The target is a DUF922 domain-containing protein from Sphingobium.

Target sequence: MLSLVIATAVAASAPVHQTTVDHEGVTYHVNYRQTVTTKMRTIGISPGSRPGNQRCVWSATVQLDREIRRDRDTAPLVRRLAGDGHRVEGQVPGRCAGRRDYVETQIATSIEKARDKITAMAEADRANLPGEIRAAQALAMR

Starting nanobody, numbered sequentially along the chain: QVQLQESGGGLVQAGGSLRLSCAASGSTRSISAMGWYRQAPGKQREFVAISGRDHTHYAGSVKGRFTISRDNAKNTVYLQMNSLEPEDTAVYYCNVLIRLSRYWGQGTQVTVSA

All structures and binding effects here come from computation, not measurement.

Would R99F and R102M, both in the binder's CDR3, tighten or loosen its grip on the target?

Prediction: Loosen it. Originally, binder R99 grazes target E104 and binder R102 rests against target A108. The edited design finds no reliable pose, so contacts cannot explain the loss, and neither edit can be singled out. The starting design remains the template for further edits.

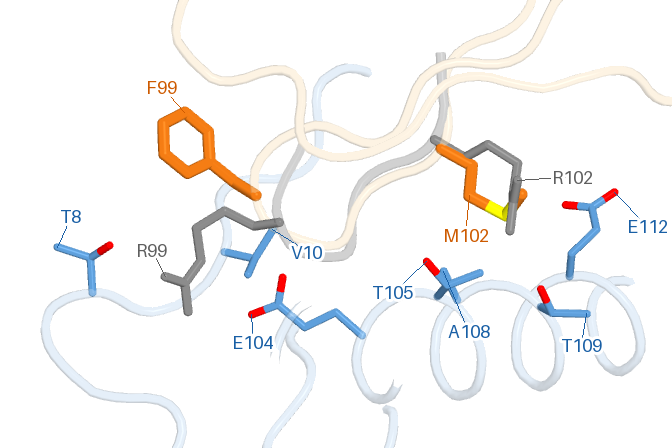
R99F and R102M overlaid on the earlier pose near target E104 and A108, with old side chains gray, new ones orange and target residues blue. The close-ups each come from a single predicted structure, whose polar contacts are dashed; the text follows the consensus of the predictions, so the two can differ.

True or false: L100V with S101T, in CDR3, would cost the binder some binding.

Prediction: False; it gains binding. Binder V100 keeps leucine's contacts with target V36, E104 and I107 and adds T38, while binder position 101 goes from brushing target A12 to brushing S13. The pose shifts, bringing the binder's N-terminus against target V10 and A11. Compact valine may suit this largely nonpolar patch, but the edits share the credit. Both enter the template.

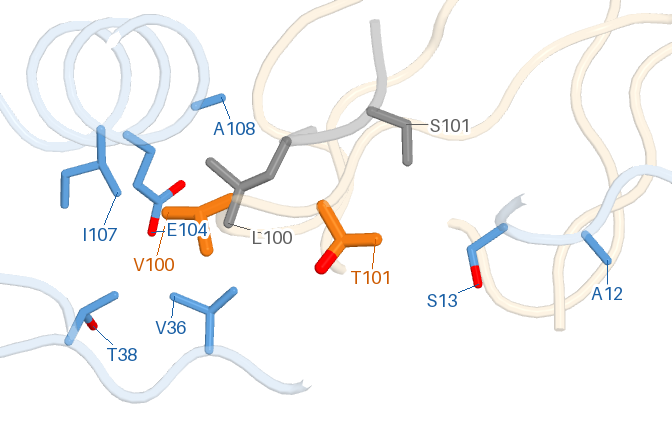
L100V and S101T with target S13, V36, T38 and I107.

Is the R99Y design worse at binding than the template?

Prediction: No, it's better. Where arginine only grazed target E104, tyrosine lies against target T38 and hydrogen-bonds to it. A ring with a polar tip can do both jobs, which plausibly outweighs the packing lost at binder L4 and L97. R99Y is carried forward.

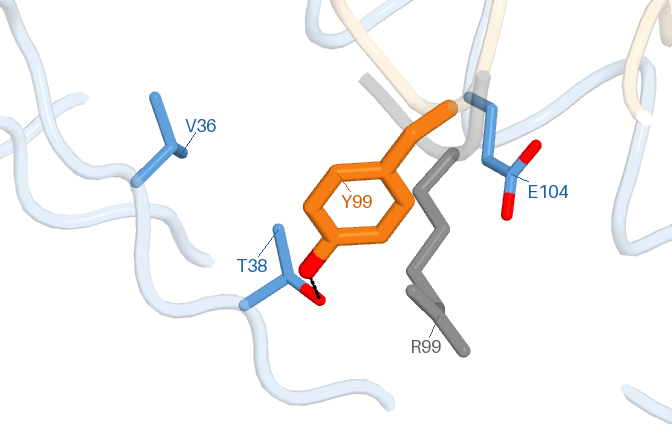
R99Y with target V36, T38 and E104.

If R102M alone were made on this template, would binding suffer?

Prediction: No, binding would actually improve. Binder R102 has a hydrogen bond to target T109 and a salt bridge to E112. Methionine gives up both, yet packs along target A108, T109 and E112, suggesting that a flexible nonpolar chain suits this helix face. The pose also shifts: binder Y37 meets target E112, I50 meets target T105, and H57 hydrogen-bonds to target Y102, while a few contacts around target R99 and D101 go. R102M joins the template.

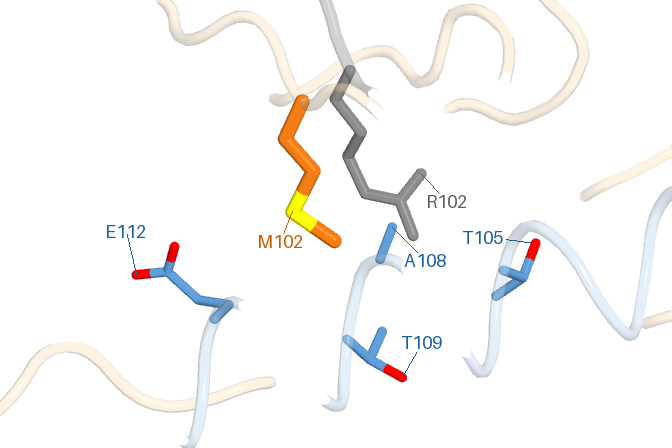
R102M with target A108, T109 and E112.

Statement: H55R, in CDR2, would impair recognition of the target. True?

Prediction: True, recognition would be impaired. Binder H55 nestles against target D101, Y102 and T105, hydrogen-bonding to T105. The longer arginine merely skims target G98, and the shifted pose loses the contacts just gained by binder Y37, I50 and H57. The template keeps histidine.

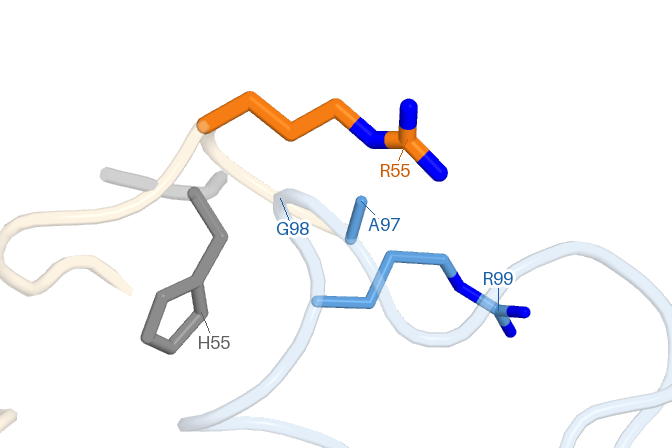
H55R near target G98, with the old binder overlaid on the new pose.

Would H55R together with V100L tighten or loosen the grip?

Prediction: Loosen it considerably. Binder R55 trades histidine's contacts for a hydrogen bond to the backbone of target G98, and the pose shifts. Binder L100 touches target V36, E104 and I107, just as valine does. Since the pair fares worse than H55R alone, leucine's extra bulk may add a cost.

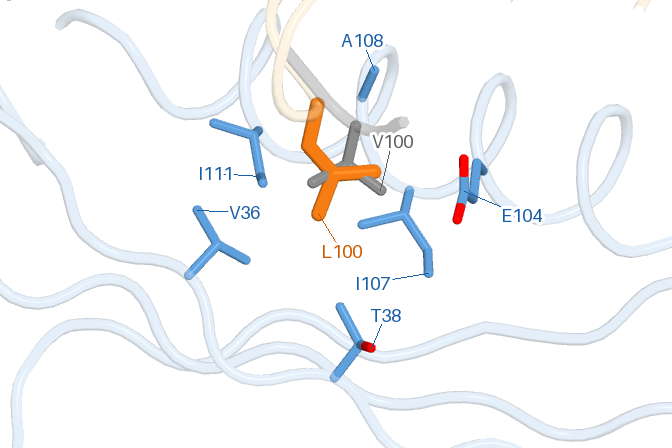
V100L with target V36, E104 and I107.

True or false: T101N would cost the binder some binding.

Prediction: True, binding is lost. Threonine only brushes target S13, whereas asparagine packs against target A12 and hydrogen-bonds to Q34. These added contacts do not explain the decline, and threonine stays.

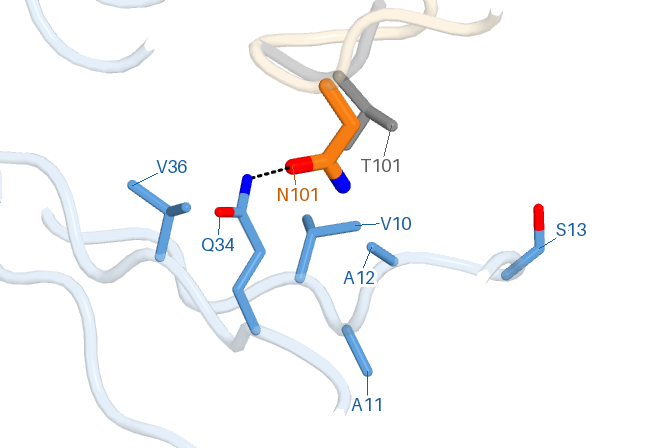
T101N with target A12, S13 and Q34.

Is the design with R53P, in CDR2, worse at binding than the template?

Prediction: Yes, far worse. Binder R53 forms a salt bridge with target D101; proline instead sits against target T105 in a different pose. Proline both removes the charge and constrains the backbone, and either could matter.

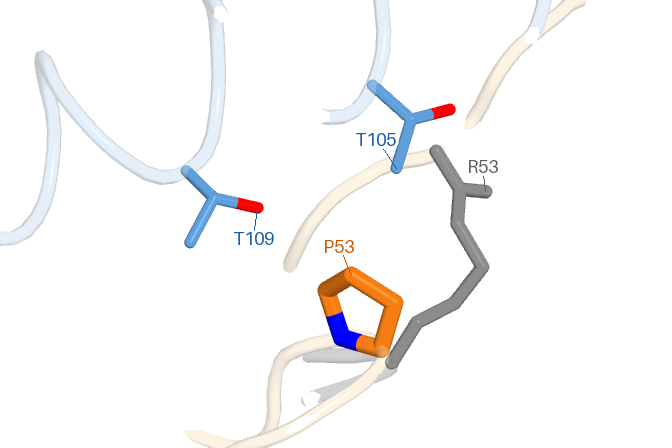
R53P near target T105 and T109, with the old binder overlaid on the new pose.

If L97M were made in CDR3, would binding suffer?

Prediction: Yes, binding would suffer badly. Leucine packs against target T105 and A108, but methionine only grazes target Q34 and E112. As the pose shifts, binder I50, R53 and H55 also lose contacts. Leucine's branched shape may help seat the binder on the helix.

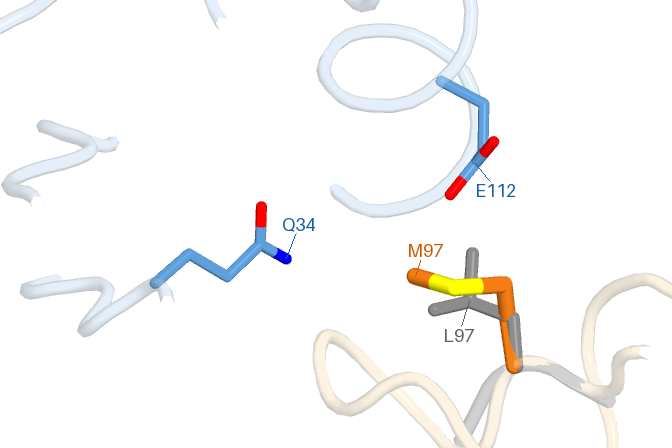
L97M near target Q34 and E112, with the old binder overlaid on the new pose.

Statement: R53K would impair recognition of the target. True?

Prediction: Not true; recognition stays about steady. Lysine keeps the positive charge but hardly reaches target D101, and binder D54 is no longer close to that like charge. The salt bridge thus seems dispensable, so its loss alone probably does not explain proline's effect. The template retains arginine.

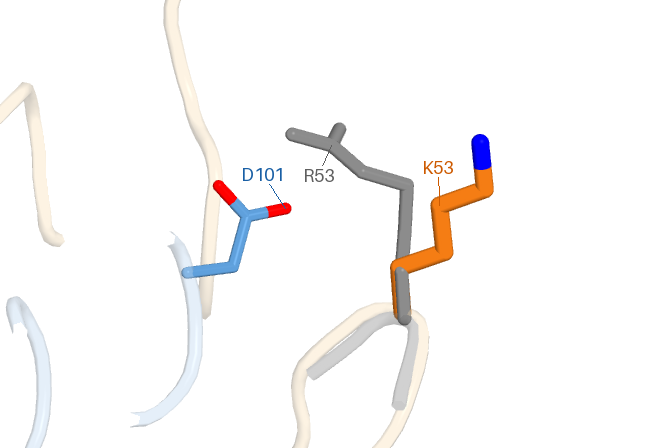
R53K with target D101.

Would H55M tighten or loosen the grip?

Prediction: Loosen it greatly. No dependable pose emerges, so there are no new contacts to inspect. Methionine, like arginine, lacks histidine's compact polar ring, which may be what fits against target D101, Y102 and T105.

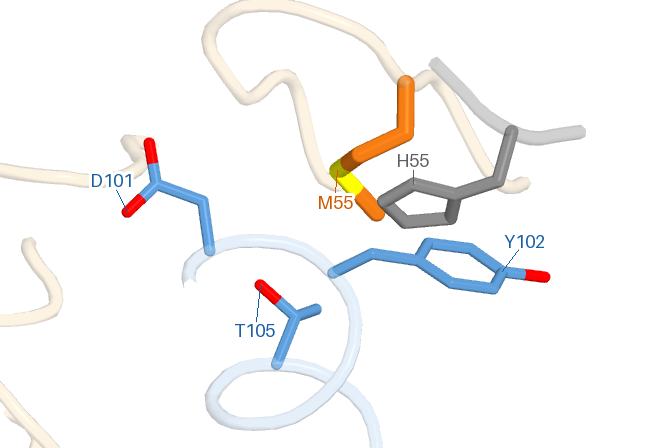
H55M with target D101, Y102 and T105.

True or false: combining R53P and H55R would cost the binder some binding.

Prediction: True, much binding is lost. In a different pose, binder P53 lies against target T109 and E112, and binder R55 has no lasting contact. Both positions have left their partners around target D101, and each edit is already unfavorable alone.

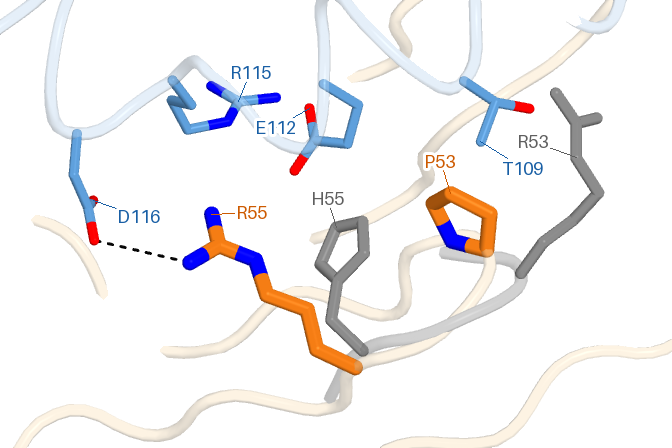
R53P and H55R near target T109 and E112, with the old binder overlaid on the new pose.

Is the design with R29S, in CDR1, worse at binding than the template?

Prediction: No, they're comparable. Neither arginine nor serine keeps a steady hold on the target, which probably explains why size and charge matter little here. The template is unchanged.

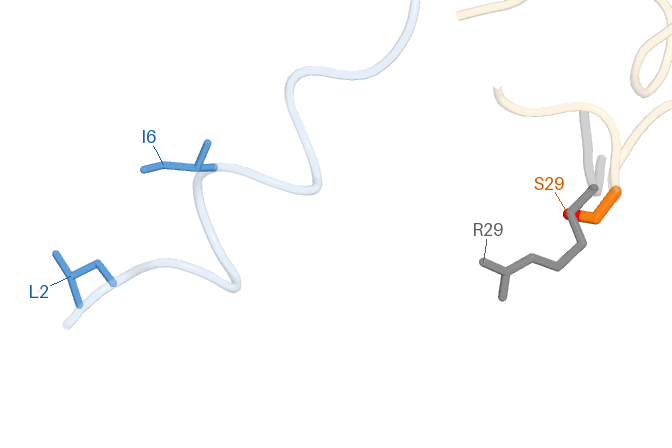
R29S with target L2 and I6.

If R53P and T101Q were made together, would binding suffer?

Prediction: Yes, binding would suffer severely. The edits replace the binder's salt bridge partner for target D101 and the threonine brushing target S13, and no trustworthy pose results. R53P is very costly by itself, so glutamine's part cannot be read.

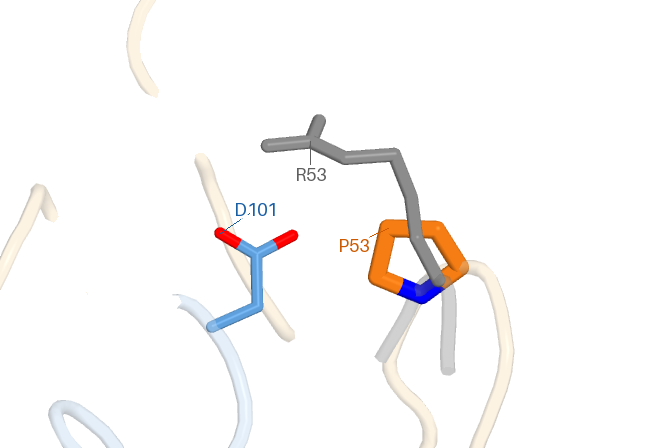
R53P overlaid on the earlier pose beside target D101.

Statement: H55R with T101Q would impair recognition of the target. True?

Prediction: True, recognition would be greatly impaired. Binder R55 again leaves histidine's site to skim target G98 in a shifted pose. Binder Q101 trades a light touch on target S13 for equally light ones on A12, Q34 and A108. The loss exceeds that of H55R alone, hinting that glutamine, like asparagine, suits this position poorly.

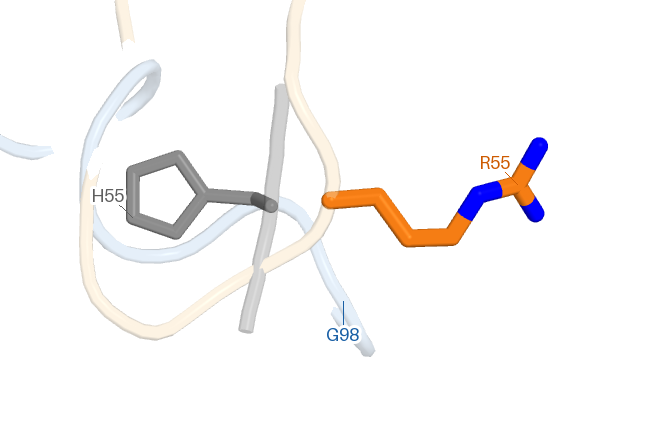
H55R near target G98, with the old binder overlaid on the new pose.

Would R29K tighten or loosen the grip?

Prediction: Neither, likely. Lysine, like the arginine it replaces, makes no persistent target contact, consistent with a position outside the interface. Arginine stays in the template.

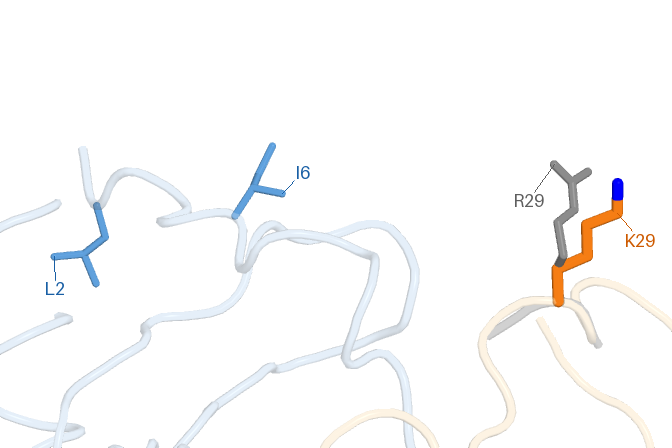
R29K with target L2 and I6.

True or false: L97H would cost the binder some binding.

Prediction: True, binding is lost. Histidine keeps contact with target A108 and gains packing and a hydrogen bond with E112, but it leaves T105 and the binder adopts a different pose. That polar bond apparently cannot replace leucine's fit.

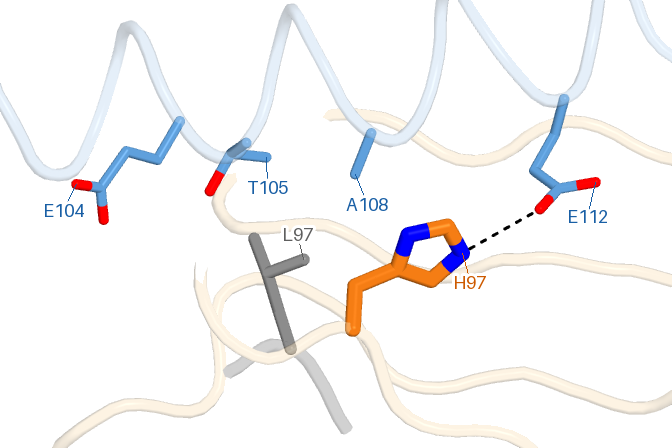
L97H with target T105, A108 and E112.

Is the design with D54G, in CDR2, worse at binding than the template?

Prediction: Yes, worse. Binder D54 sits near the like charge of target D101, so removing it might seem helpful. But glycine makes no steady contact, and binder H57 loses its hydrogen bond to target Y102. Glycine may leave the loop too flexible.

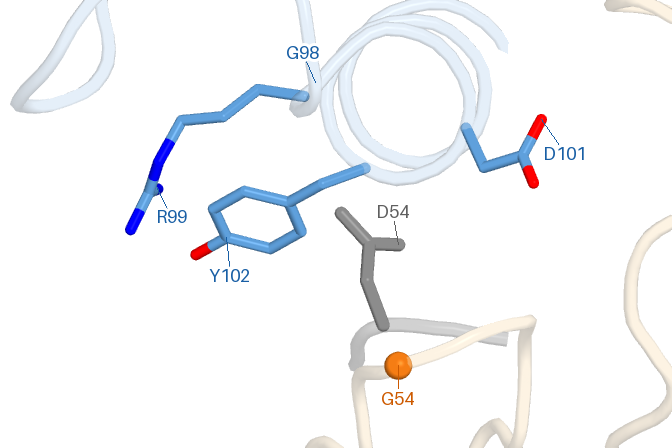
D54G with target D101 and Y102.

The best design overall carries R99Y, L100V, S101T and R102M. It is predicted to bind far better than the start, with moderate confidence in the modelled interface.

Final sequence: QVQLQESGGGLVQAGGSLRLSCAASGSTRSISAMGWYRQAPGKQREFVAISGRDHTHYAGSVKGRFTISRDNAKNTVYLQMNSLEPEDTAVYYCNVLIYVTMYWGQGTQVTVSA

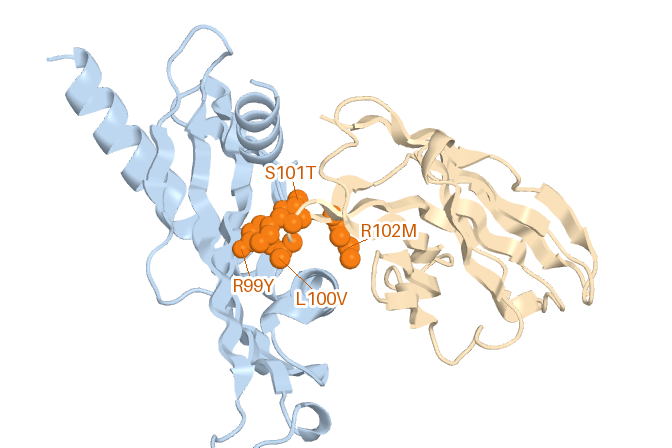
The final complex, with the target pale blue, the binder pale orange and the changed side chains as orange spheres.

What, then, does this target want from a binder? The predictions favor close packing along its helical stretch from D101 to E112 and onto strand residues V36 and T38. In CDR3, they favor branched leucine at 97 against target T105 and A108, tyrosine at 99 bonding to target T38, and flexible, nonpolar methionine at 102. Compact valine at 100, against target V36 and I107, is favored together with threonine at 101.

In CDR2, they favor histidine at 55 against target D101, Y102 and T105, arginine or lysine at 53, and aspartate retained at 54. Binder I50 and H57 add contacts, as do framework Y37, Q44 and W104, while binder position 29 tolerates both substitutions tried.

The predictions disfavor proline at binder position 53, glycine at 54, arginine or methionine at 55, methionine or histidine at 97, and asparagine and probably glutamine at 101. In these models, an added hydrogen bond is no guarantee of better binding, especially when it displaces well-fitted packing.